The surface covered by this antibody Fv was a helical stretch and the adjoining strand of quinol monooxygenase YgiN from Hyphomicrobiales. All structures and binding changes described here came from computer prediction, not from the lab.

Target sequence: MSYIVVARWVAKKEHQGDIERILQEFVPQCLTEPGCRSFVAHQSVERPQEFLLYEHYGEEKDFTDHQATSHFKELVLQRAVPLLESRERVPYRILA

Starting Fv: VH: QVQLVQSGAEVKKPGASVKVSCKASGYTFTDDYIHWVRQAPGQGLEWMGWISPKSGETNFAQIFQGRVTLTRDTSISTAYMDLNRLKSDDTAVYYCARDDLDFPGSVSIVLDVWGAGTTVTVSS VL: DIQMTQSPSSLSASVGDRVTITCQASQDTDEPLNWYQQQPGKAPKLLIYDDSKLQTGVPSRFSGSGSGTDFTFTISSLQPEDIGTYYCQQFFQQLTFGGGTKLEIK

The two are predicted to dock like this:
Amino acid sequence: MSYIVVARWVAKKEHQGDIERILQEFVPQCLTEPGCRSFVAHQSVERPQEFLLYEHYGEEKDFTDHQATSHFKELVLQRAVPLLESRERVPYRILA
Amino acid sequence: QVQLVQSGAEVKKPGASVKVSCKASGYTFTDDYIHWVRQAPGQGLEWMGWISPKSGETNFAQIFQGRVTLTRDTSISTAYMDLNRLKSDDTAVYYCARDDLDFPGSVSIVLDVWGAGTTVTVSS
Amino acid sequence: DIQMTQSPSSLSASVGDRVTITCQASQDTDEPLNWYQQQPGKAPKLLIYDDSKLQTGVPSRFSGSGSGTDFTFTISSLQPEDIGTYYCQQFFQQLTFGGGTKLEIK
Repeated sequence: MSYIVVARWVAKKEHQGDIERILQEFVPQCLTEPGCRSFVAHQSVERPQEFLLYEHYGEEKDFTDHQATSHFKELVLQRAVPLLESRERVPYRILA
Repeated sequence: QVQLVQSGAEVKKPGASVKVSCKASGYTFTDDYIHWVRQAPGQGLEWMGWISPKSGETNFAQIFQGRVTLTRDTSISTAYMDLNRLKSDDTAVYYCARDDLDFPGSVSIVLDVWGAGTTVTVSS
Repeated sequence: DIQMTQSPSSLSASVGDRVTITCQASQDTDEPLNWYQQQPGKAPKLLIYDDSKLQTGVPSRFSGSGSGTDFTFTISSLQPEDIGTYYCQQFFQQLTFGGGTKLEIK
């Protein structure tokens, strides 16, 4: 069954541009994963420090595989996370 | 086989600087991060920071900001840690450790290979 | 920053005993936790990663469990070579180690 992950990142004030560049590099690499069906990063129009990631995986194991990739560990854990005020990740299932 | 070989022990006076080297072999040096961790006598492990050998980018623990510099020379697969304005409580064993970005099945940052450590003694 | 509290700070046990060490994170980071062993005079060595996975070559008497803020490391039957100090570790913005648990043989 499809496995949806919605992530909300809030960048530190001085680092929103760094997060934009990281996501521009990160998303194309996520789309090379066999289990990643779509991955779209959004920036809030009214609050440009806020980012929404909509992630669609074939099943839950595909999300675990995503977290084990070198691009996730480098670009998310090593590079992005130190520049964020907060992040949340919440799984969803498709209703419609 | 993956190895990290560190430079030899150092004895320094307060106020001096020390530079510890960490030579990597058995893997592509630019593929993985190098972390530096120290351990004072009888104490636990204290993370100092990391360097990306590919880009040269670094990140430091807050308590070391302004005193530690991490560098590398990719032509000889070597990372360096410089600590300046040494104090007696900087006496410790300094380790380098590999953060394998491709570590199989892991979803976290793990330090899978460690150097043997470099003893730095700061005494007057 | 997160803090990692290990308990106990030291313990003494006999060969064959079941040994349990706990690690508590100051907040739930949703990050997995790793365990290292440092034998006397040696560098630390990875034993357990991502809460419960054994590193290659690590004996099956070692195990890890837990989630959220509470993590447990267990040696099912203590051996003489297991003497040393054990550290938990998590990465959340910075890399953080627990204070360590020194294990001695009676």

Residues are numbered sequentially along each chain. At the start, heavy-chain loops lay against the target's helical surface from Q67 to R79. The light chain covered target L77 to L84, and its D30 and E31 formed salt bridges with target R89 and R87. Each candidate was compared with the parent sequence, the best design up to that point.

The first candidate carried heavy-chain V107N, and the prediction was a loss in affinity. In CDR-H3, the valine had packed against target Q67 and A68. With asparagine the complex could not be modelled confidently, so a poor fit of the polar amide to this small patch was only a guess.

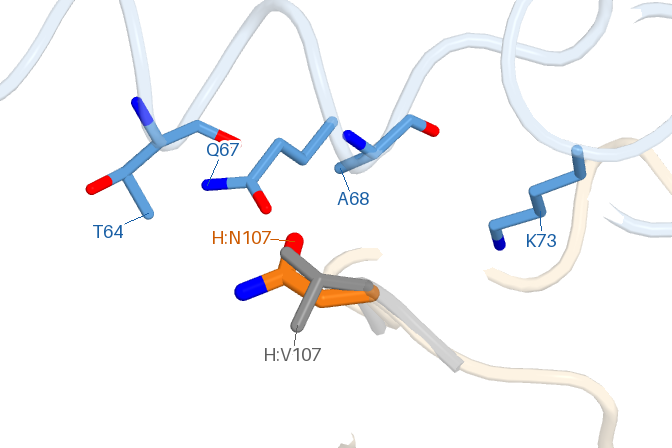
Heavy-chain V107N near target Q67 and A68, with the old side chain gray, the new one orange and target residues blue. In every panel, a dashed line is a polar contact in that particular model; the text counts only contacts that most of the models share.

With heavy-chain Y33V, predicted engagement of the target waned. This CDR-H1 tyrosine had hydrogen-bonded to target E74 and rested against E74 and Q78. No reliable structure emerged, but valine has neither the reach nor the hydroxyl to do the same.

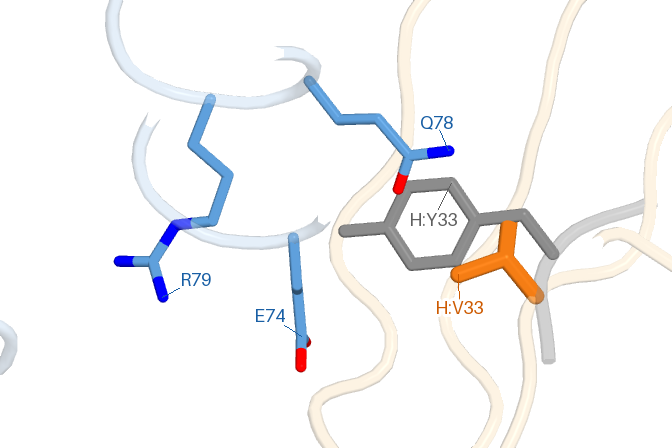
Heavy-chain Y33V beside target E74, Q78 and R79.

With light-chain Q93M applied, predicted binding was greatly enhanced. The CDR-L3 glutamine had touched target V81 and P82 and hydrogen-bonded to the L84 backbone. Methionine gave up that bond but lay along V81, L84, E85, S86 and R87, suggesting that a flexible, nonpolar chain suited this stretch. Light-chain D30 and E31 also gained contacts with target R89, although heavy-chain Y33 lost its bond to E74. Q93M entered the parent sequence.

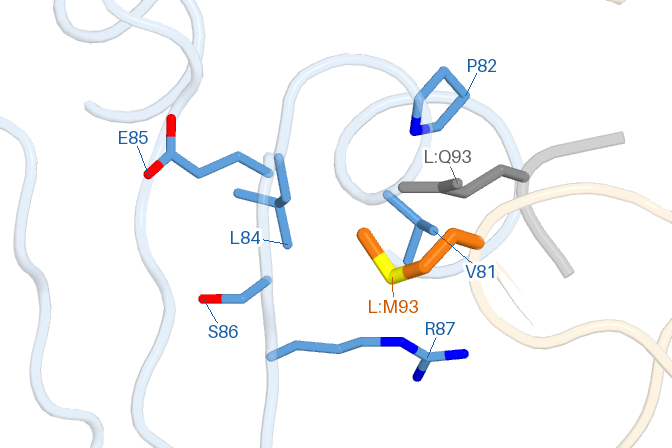
Light-chain Q93M along target V81, P82 and L84 to R87.

The next candidate combined heavy-chain S108Y with light-chain M93F, and the modelled outcome was a steep decline. The serine had only grazed target K73 and L77, whereas the methionine had packed extensively. Either ring might have crowded the interface, but the structure was too uncertain to say, and neither mutation was tried alone.

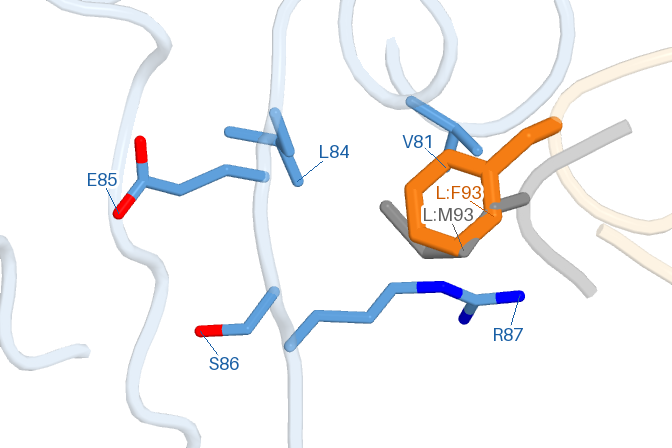
Light-chain M93F near target V81 and L84 to R87.

Judged against the parent sequence, light-chain M93R conferred greatly diminished predicted binding. Arginine hydrogen-bonded to the backbone of target L84 and E85 but packed only on V81, and the bridge from light-chain E31 to target R89 disappeared. Hydrogen bonds apparently could not replace methionine's broad packing, and a positive charge near target R87 may have added to the cost.

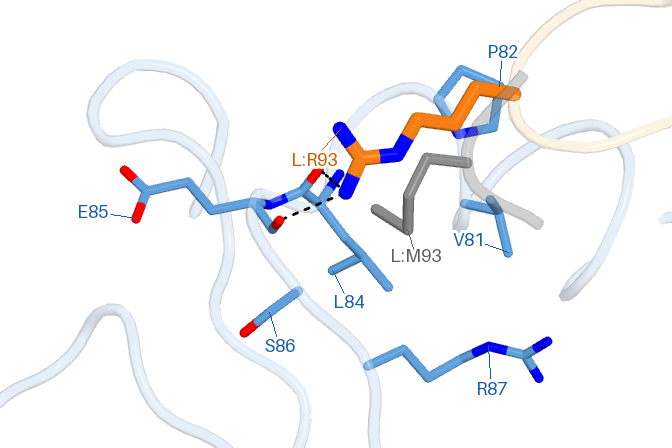
Light-chain M93R beside target V81, L84, E85 and R87.

Light-chain M93D made the Fv a far poorer binder in the model. Of methionine's contacts, the short, charged aspartate kept only a glancing one with target V81. Since both charges had fared badly, lost nonpolar packing seemed the simplest explanation.

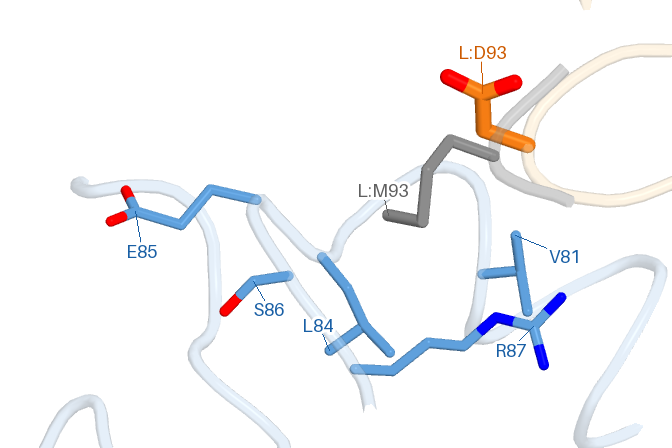
Light-chain M93D near target V81 and L84 to R87.

My read on heavy-chain H35T was a predicted gain in affinity. Neither histidine nor threonine at this CDR-H1 position touched the target consistently, so the contacts did not explain it. An effect on neighboring loops was conceivable. The mutation was carried forward.

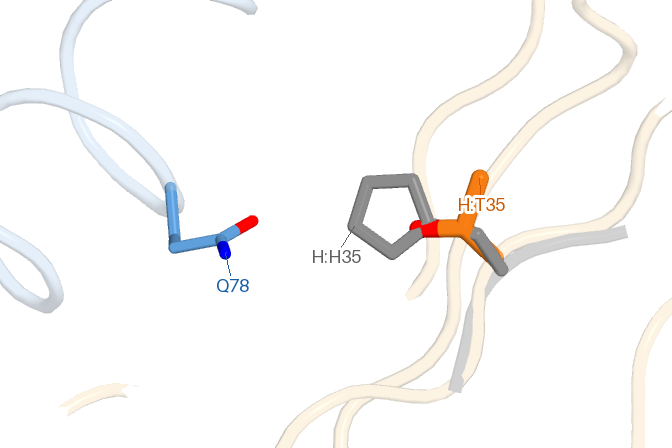
Heavy-chain H35T, shown with target Q78.

For the heavy-chain S106G variant, computed engagement of the target weakened. The CDR-H3 serine had made a backbone hydrogen bond with target K73, while glycine merely brushed A68. Heavy-chain L101 lost its own bond to K73 too, perhaps because glycine loosened the loop.

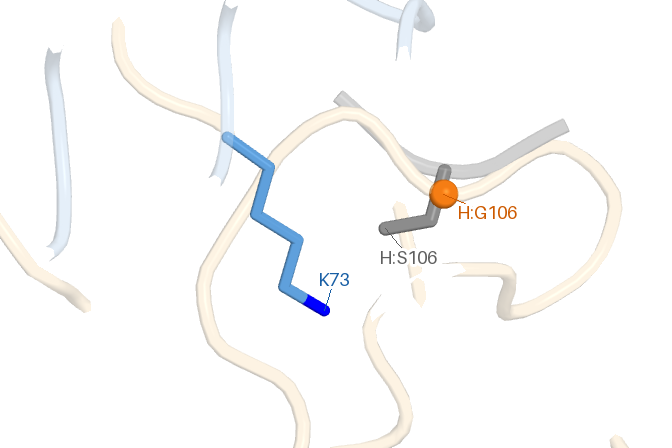
Heavy-chain S106G beside target K73.

With heavy-chain D99Q and light-chain F91W applied together, expected binding was sharply reduced. Glutamine preserved the hydrogen bond to target Q78. Tryptophan stayed on target L77 and bonded to its backbone but lost phenylalanine's contact with V81. Light-chain M93 also left target S86, and the E31 bridge to target R89 broke. The larger ring may have displaced the light chain, though the two mutations could not be separated.

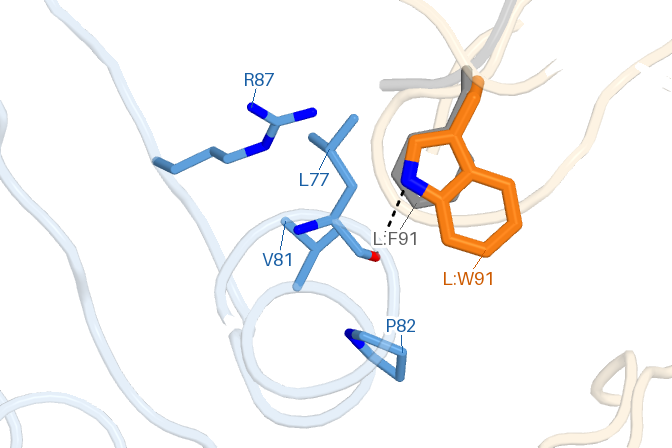
Light-chain F91W among target L77, V81, P82 and R87.

Heavy-chain N59F and V107T were then made together, and the predicted outcome was an improvement. In CDR-H2, phenylalanine packed on target P82 as asparagine had, while threonine kept valine's contacts with target Q67 and A68. Heavy-chain E57 lost its salt bridge to target R79, and Y33 its packing on E74. These contacts offered no clear reason for the gain. Both mutations joined the parent sequence.

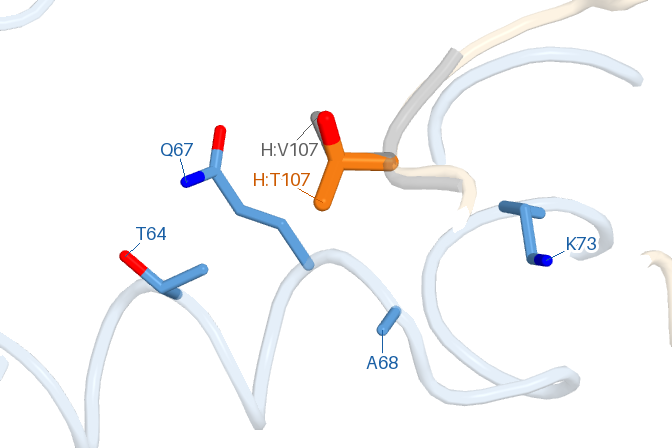
Heavy-chain V107T beside target Q67 and A68.

Against this parent sequence, heavy-chain L101I with light-chain M93V conferred much weaker modelled binding. Isoleucine retained leucine's contacts with target K73, E74 and Q78 and added S70. Valine scarcely reached target V81 and L84. That made the shortened light-chain residue the likelier cause, although it was not tested alone.

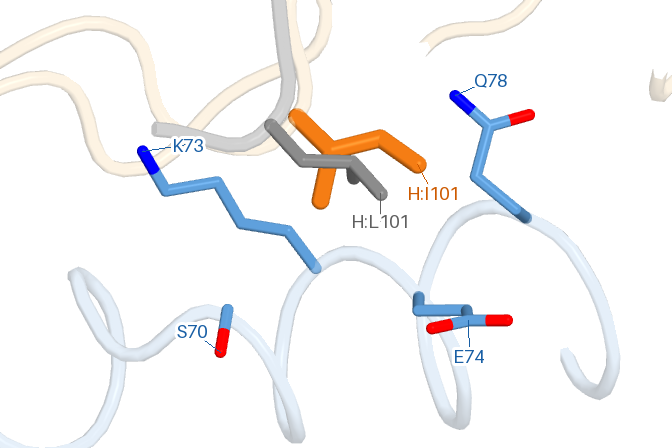
Heavy-chain L101I among target S70, K73, E74 and Q78.

The reversion heavy-chain F59N left the Fv a roughly equivalent binder by prediction. Asparagine still packed on target P82, and heavy-chain Y33 and E57 regained contacts with target E74 and R79. The ring therefore seemed dispensable, pointing to V107T as the source of the earlier gain. The parent sequence kept F59.

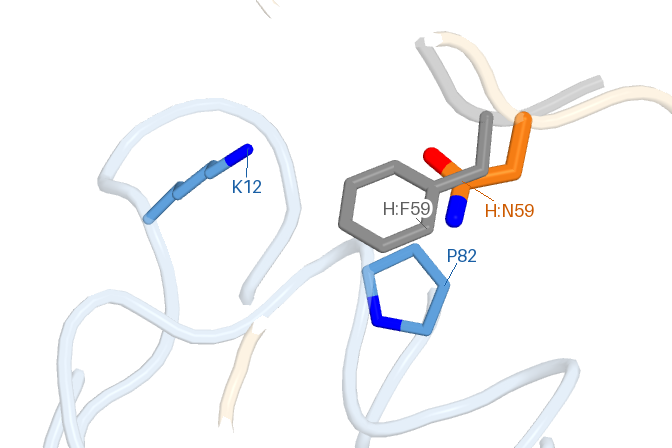
Heavy-chain F59N with target P82 and K12.

Heavy-chain S106R read as a probable loss in affinity. Serine had held target K73 through both backbone and side-chain hydrogen bonds, whereas arginine lay against target T64 and Q67. Heavy-chain D99 and D100 picked up K73, but L101 lost its bond to it. As with glycine, the loop's original hold on this lysine seemed hard to replace.

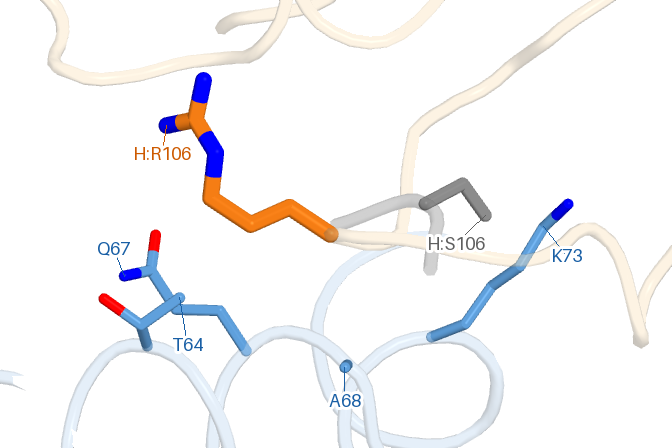
Heavy-chain S106R near target T64, Q67, A68 and K73.

In the heavy-chain T107S variant, predicted engagement fell. Serine kept the contact with target Q67 but lost A68, and the loop's bonds to K73 rearranged. Valine and threonine both branch at the beta carbon and carry a methyl group, while serine and asparagine do neither, so that shape probably suited the patch.

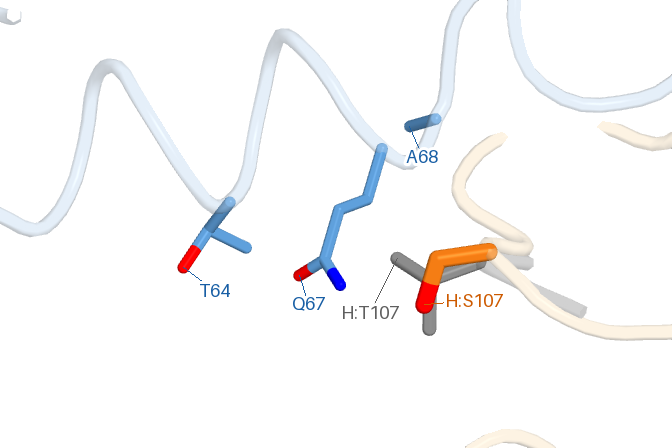
Heavy-chain T107S beside target Q67 and A68.

With heavy-chain F59N and light-chain F92G applied, computed binding was reduced. Asparagine again stayed on target P82. In CDR-L3, glycine preserved the backbone hydrogen bond to target R87 but lost phenylalanine's packing against it. Because F59N alone had made little difference, the missing light-chain ring was the likely cause.

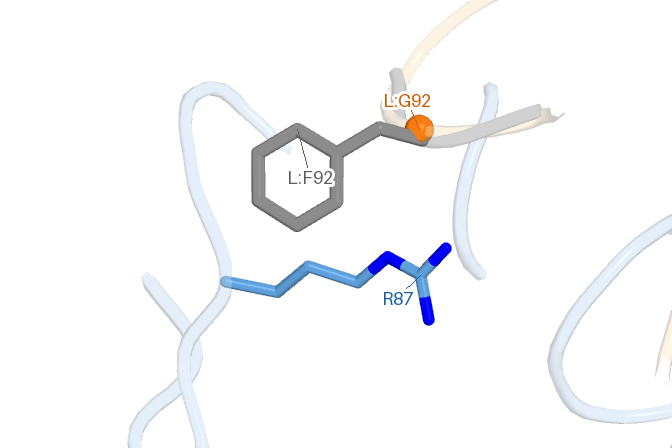
Light-chain F92G beside target R87.

The best design overall carried heavy-chain H35T, N59F and V107T with light-chain Q93M. Its interface was modelled confidently, and it was predicted to bind far better than the starting Fv.

Final Fv: VH: QVQLVQSGAEVKKPGASVKVSCKASGYTFTDDYITWVRQAPGQGLEWMGWISPKSGETFFAQIFQGRVTLTRDTSISTAYMDLNRLKSDDTAVYYCARDDLDFPGSTSIVLDVWGAGTTVTVSS VL: DIQMTQSPSSLSASVGDRVTITCQASQDTDEPLNWYQQQPGKAPKLLIYDDSKLQTGVPSRFSGSGSGTDFTFTISSLQPEDIGTYYCQQFFMQLTFGGGTKLEIK

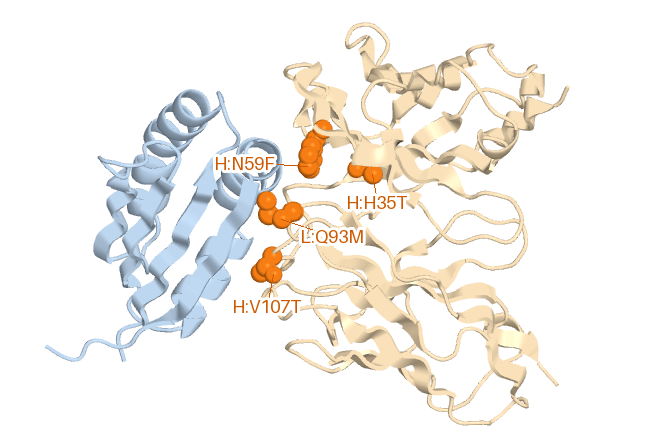
The final complex, with the target pale blue, the binder pale orange and side chains that differ from the start as orange spheres.

For this target, the predictions favored above all a long, flexible, nonpolar side chain at light-chain 93, where methionine spanned target V81, L84, S86 and R87. Phenylalanines at light-chain 91 and 92 covered target L77, V81 and R87, while acidic D30 and E31 paired with the target's arginines. On the heavy chain, the predictions favored tyrosine at 33 against target Q78, serine at 106 holding K73 together with L101, and a small branched residue, preferably threonine, at 107 against Q67 and A68. Threonine at heavy-chain 35 helped for unclear reasons, and 59 accepted asparagine or phenylalanine. They weighed against charged or short residues at light-chain 93, shrinking heavy-chain Y33 or light-chain F92, glycine or arginine at heavy-chain 106, and serine or asparagine at heavy-chain 107.